How can a small protein grip a mostly helical surface where greasy methionine, isoleucine and valine side chains lie among charged and hydroxyl groups? It must cover the nonpolar parts without stranding polar groups away from water. The target posing this problem is a bacterial carrier domain-containing protein.

Target sequence: MTEQEIFAVLRRHLLDVLPELDESRIQLDRSMKDLGANSIDRMDVVIGVQDELGVNVPTSAMKDVHDLRSLVVALQAHS

Starting minibinder: SSEEESEESEEEEEERLKRIAELKEQIKNGELSPEEGLKEIIELLSEAESESELDATLDVAMLFYRLNRKTFEKIGSPKLYEALKEIFSYLF

Predicted starting complex, target first:
Amino acid sequence: MTEQEIFAVLRRHLLDVLPELDESRIQLDRSMKDLGANSIDRMDVVIGVQDELGVNVPTSAMKDVHDLRSLVVALQAHS
Amino acid sequence: SSEEESEESEEEEEERLKRIAELKEQIKNGELSPEEGLKEIIELLSEAESESELDATLDVAMLFYRLNRKTFEKIGSPKLYEALKEIFSYLF
Repeated sequence: MTEQEIFAVLRRHLLDVLPELDESRIQLDRSMKDLGANSIDRMDVVIGVQDELGVNVPTSAMKDVHDLRSLVVALQAHS
Repeated sequence: SSEEESEESEEEEEERLKRIAELKEQIKNGELSPEEGLKEIIELLSEAESESELDATLDVAMLFYRLNRKTFEKIGSPKLYEALKEIFSYLF
């Protein structure tokens, strides 16, 4: 899958978990924390995206994730 | 002596890694309640002495939550919620 396709999946899960989130704020240079996701919200988003894509990103790779772009890259690398 | 202590430390690390692997299998087999699983995960996190042990334990924590997400939501226990929040803060 392309980065843009993965980002589209991620956007849907962010809106599902944070229904009050303004869709226009979902940009690749933002972190989930910037968007108002607490630690459980962030886990719910990540697990939901991983389940939909059929991928598993190890925690060692998650340490490099600091914004939506780096999360998309990590998801793509482990697909 | 330091040689005996070094050998005991290596045996202790090997035992912790074996326990992490066993916990992962128990979780995959549905053998643990939310309370039991979180207790084991928290103990392993507190005992972790290397990055590898921490990472392996956190991978097990992600798996456990993934497989039991709806059950955690149903229970709604503040104590379980705080434990989850603490564990997940290691990840993001």

All structures and outcomes here are computed, and none has been checked by experiment. The binder meets the target with its third and fourth helices and its tail. Each mutant is made from, and compared with, the reference, meaning the best design so far.

Is the E14A mutant predicted to bind the target worse?

Result: No, about equally. Binder position 14, in the first helix, has no lasting target contact as glutamate or alanine, so removing its charge takes nothing from the interface. The reference stays.

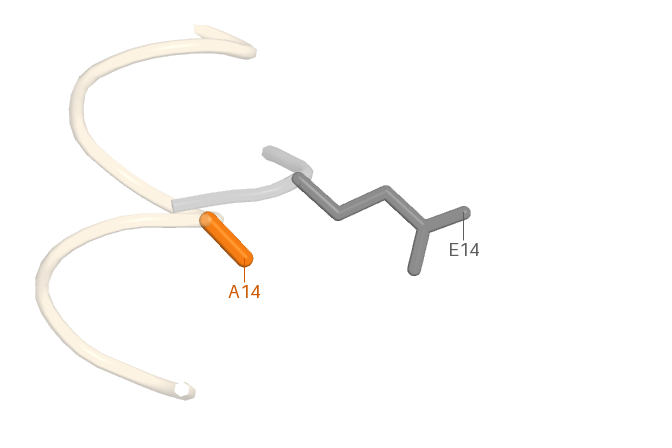
E14A, with no target residue near enough to draw; close-ups show old side chains grey, new ones orange and target residues blue. Throughout, dashed lines are the polar contacts of just the one model drawn; the discussion ignores those that don't recur across predictions.

Judge Y65R+F88Q: does predicted binding drop?

Result: Yes, steeply. In the reference, binder Tyr65 lies against target Met43, Asp44 and Ile47 and hydrogen-bonds to Asp44, while binder Phe88 covers target Ser39, Ile40 and Met43. The mutant cannot be placed reliably. Flexible polar side chains probably cover this greasy patch poorly, though neither mutation can be blamed alone.

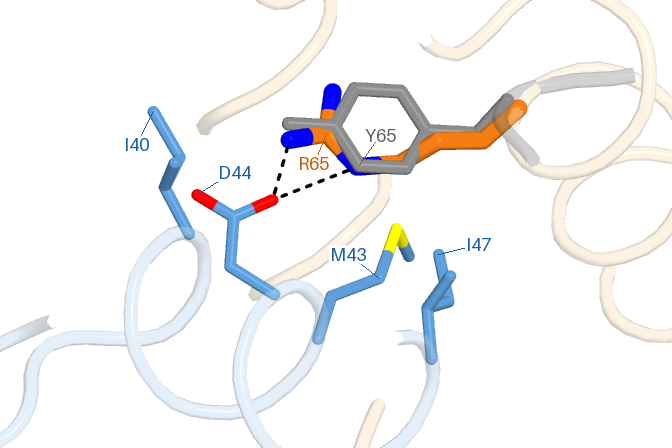
Y65R beside target Ile40, Met43, Asp44 and Ile47.

Could E51D+R69V+L91F weaken the modelled interaction?

Result: Yes, it likely does. Binder Asp51 keeps the salt bridge to target Lys63, and Phe91 touches target Met43 and Thr59 as leucine did. Val69, however, loses arginine's salt bridge to target Asp44. That loss may outweigh a new hydrogen bond from binder Tyr81 to target Asn38, but the bulkier Phe91 could also contribute.

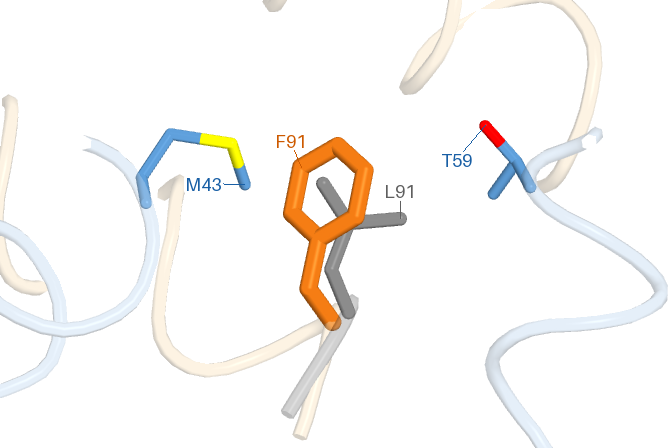
L91F beside target Met43 and Thr59.

Does the prediction for E8V favour or disfavour binding?

Result: It does neither. Valine replaces an acid in the binder's first helix, but neither side chain engages the target, so the added grease has nothing there to cover.

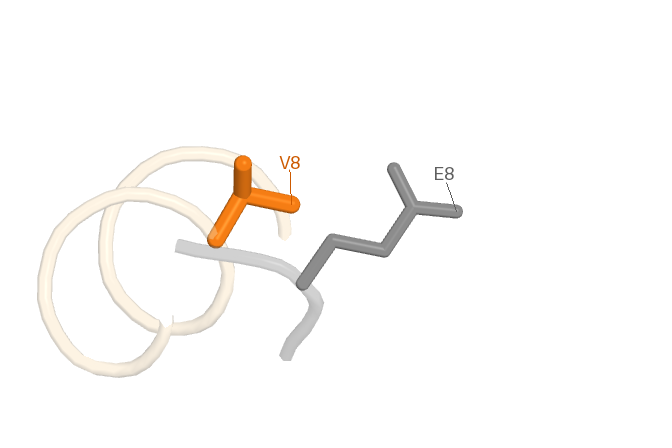
E8V, with no target residue close enough to show.

Is D59Y+R69K expected to bind worse?

Result: Yes, much worse. Binder Asp59 hydrogen-bonds to the side chain and backbone of target Thr59, and binder Arg69 pairs with target Asp44. The mutant has no trustworthy placement. Lysine keeps the positive charge, so the bulky tyrosine is the likelier culprit, although this pair cannot prove it.

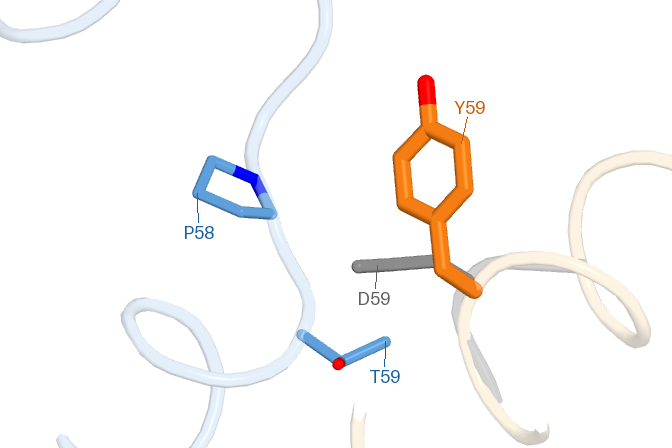
D59Y near target Pro58 and Thr59, with the mutant laid onto the earlier design's pose.

With D55Q+Y65T+F88Q, does computed binding drop?

Result: Yes, sharply. Glutamine cannot reproduce the salt bridge from binder Asp55 to target Lys63, and both aromatic rings over target Met43 disappear again. No dependable complex emerges. Lost nonpolar cover is a plausible cause, entangled here with lost charge.

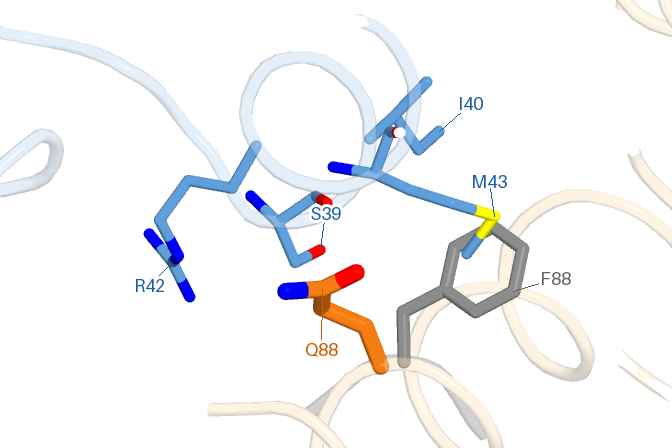
F88Q beside target Ser39, Ile40, Arg42 and Met43.

Could L58Q weaken the predicted interaction?

Result: Yes, and severely. Binder residue 58, in the third helix, rests against target Thr59 both before and after, so the contacts do not explain the fall. Perhaps an amide is costly where leucine can be buried without needing hydrogen-bond partners.

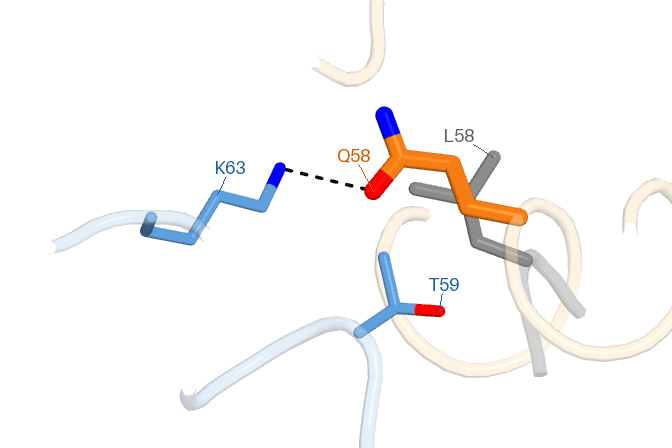
L58Q near target Thr59 and Lys63.

Does G76R+L91I favour or disfavour binding in the model?

Result: It favours binding, and the mutant becomes the reference. Binder residue 91, ending the fourth helix, keeps target Thr59 and trades Met43 for target Met62. Isoleucine's earlier branch may fit this nonpolar spot better. Binder loop position 76 has no persistent target contact either way, but an indirect effect remains possible.

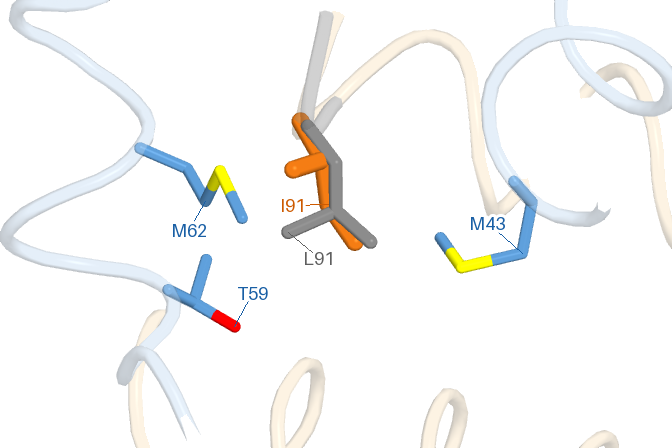
L91I among target Met43, Thr59 and Met62.

Is R69Y+F88N+I91D going to bind worse, by prediction?

Result: Yes, far worse, with no credible pose. In this reference binder Arg69 only grazes target Asp44, Ile47 and Gly48, whereas binder Phe88 and Ile91 cover target Ile40, Met43 and Met62 between them. Putting an amide and an acid against those hydrocarbon-rich side chains probably does most of the damage.

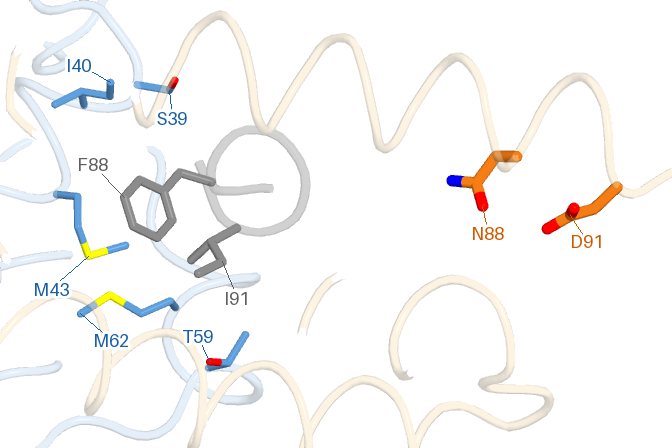
F88N+I91D near target Ser39, Ile40, Met43, Thr59 and Met62, with the mutant superposed on the earlier pose.

Judge F92L: does modelled binding drop?

Result: No, it climbs, and F92L is carried forward. The binder's terminal phenylalanine touches target Arg42, Met43, Val46 and Met62. Leucine gives up Met43 but reaches target Val65 and adds a backbone hydrogen bond with Arg42, while binder Ile91 picks up Met43. The smaller side chain seems to settle better into this hydrophobic hollow.

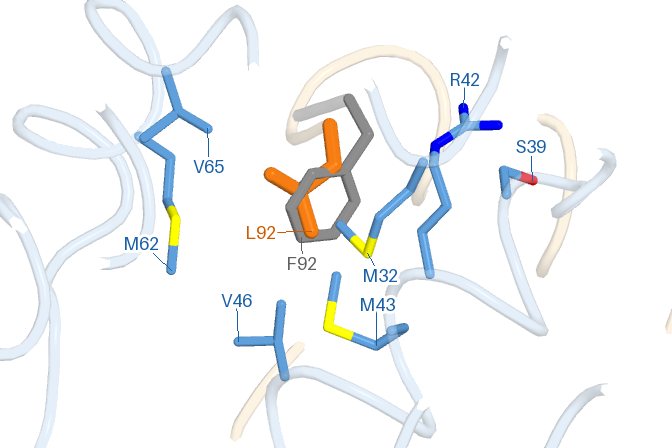
F92L among target Arg42, Met43, Val46, Met62 and Val65.

Could E4L weaken the computed interaction?

Result: Unlikely; it should stay similar. Near the start of the binder's first helix, neither the acid nor the leucine holds on to the target. The mutation is not kept.

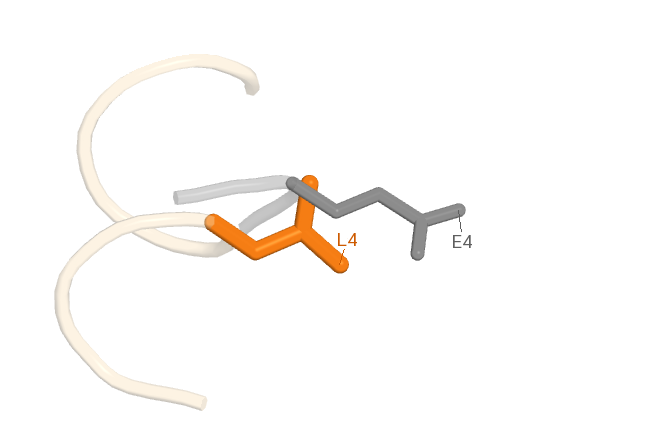
E4L, with no target residue within drawing range.

Is K85R predicted to favour or disfavour binding?

Result: Neither, so lysine stays. Both residues, in the binder's fourth helix, lean on target Ile40 and make a backbone hydrogen bond with target Ser39. Arginine offers a similar aliphatic stalk, and its larger head finds no new partner.

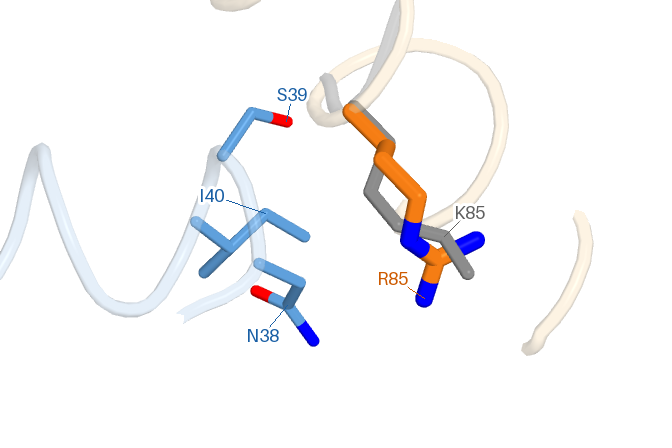
K85R beside target Asn38, Ser39 and Ile40.

Is E14A+D55Y+M62V expected to bind worse?

Result: No, better, and all three mutations enter the reference. Binder Tyr55 gives up aspartate's salt bridge to target Lys63, keeps Ser60, and gains packing and a backbone hydrogen bond with target Thr59. Binder Val62 retains target Met43 and adds Ile47.

Elsewhere, binder Glu51 also loses its bridge to Lys63, while binder Arg69 settles against target Asp44 and Leu92 against Met43. Closer packing apparently outweighs the lost ion pairs. E14A made no difference alone, which points to D55Y, M62V or both.

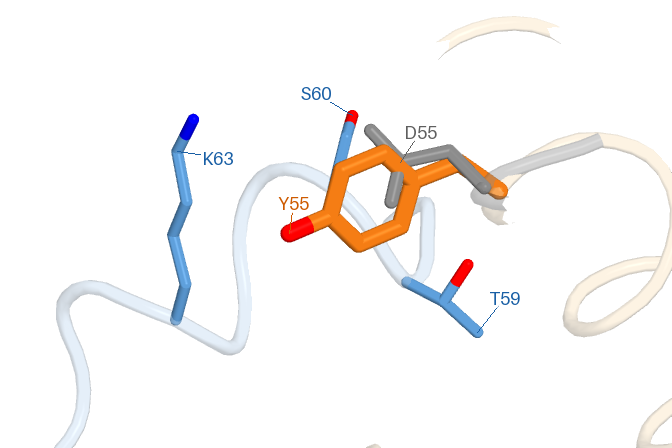
D55Y beside target Thr59, Ser60 and Lys63.

With D59A, does predicted binding drop?

Result: Yes, heavily. Alanine loses aspartate's packing and hydrogen bonds with target Thr59, and binder Tyr55 loses its backbone hydrogen bond there too. This single mutation suggests that binder Asp59 anchors that edge of the interface, consistent with the earlier D59Y+R69K result.

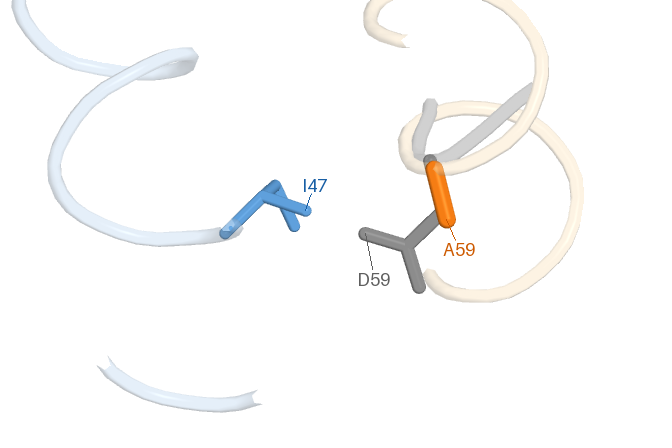
D59A with target Ile47, the old binder laid onto the new pose.

Could K39A+K79E weaken the modelled interaction?

Result: Unlikely; it should remain comparable. These positions, in the binder's second and fourth helices, have no sustained target contact before or after. Binder Tyr65 slips off target Met43 at no evident cost. The reference is unchanged.

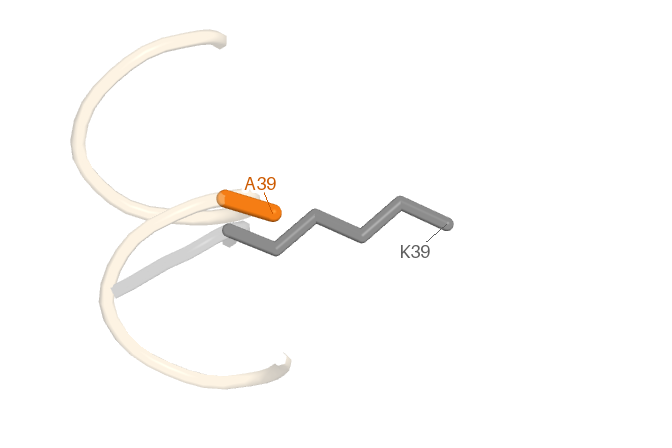
K39A, with no target residue near enough to appear.

Does S9T favour or disfavour computed binding?

Result: It does neither, and serine is retained. The extra methyl group sits in the binder's first helix, where neither residue engages the target.

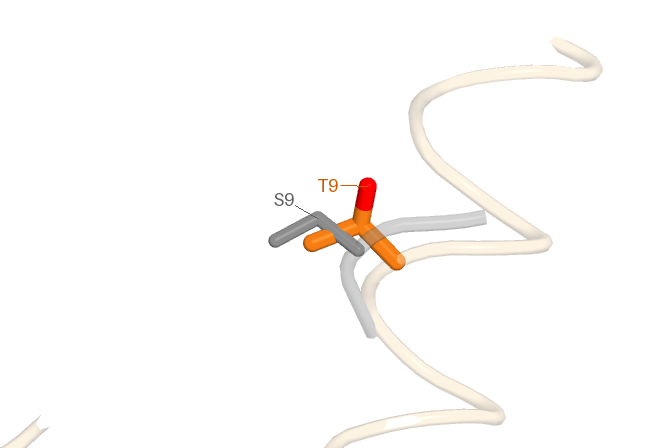
S9T, with no target residue close enough to draw.

The best design overall carries E14A+D55Y+M62V+G76R+L91I+F92L. It is predicted to bind far better than the start, with a confidently modelled interface.

Final sequence: SSEEESEESEEEEAERLKRIAELKEQIKNGELSPEEGLKEIIELLSEAESESELYATLDVAVLFYRLNRKTFEKIRSPKLYEALKEIFSYIL

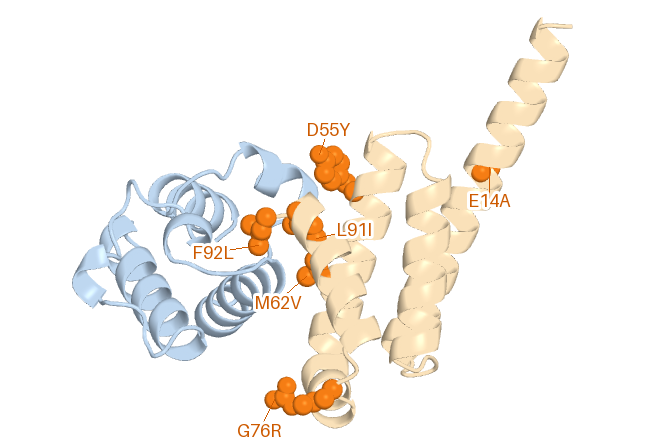
The whole final complex, target pale blue and binder pale orange, with side chains that differ from the start as orange spheres.

What, then, does this target want? The predictions favour nonpolar cover over target Ile40, Met43, Val46, Ile47 and Met62. The binder supplies it with rings at Tyr65 and Phe88, tested only in combinations, and with branched side chains at Val62, Ile91 and Leu92. Binder Tyr81, Leu84 and Lys85 close in on target Ile40, and arginine serves equally at 85.

Around target Thr59, the predictions favour a hydrogen-bonding aspartate at binder position 59, supported by Leu58 and Tyr55. Binder Arg66 and Arg69 meet target Asp51 and Asp44, though neither is tested alone, and salt bridges to target Lys63 appear dispensable.

The predictions argue against removing binder Asp59, making Leu58 polar, or placing polar side chains over the greasy patch. Mutations confined to positions away from the interface bring no predicted gain.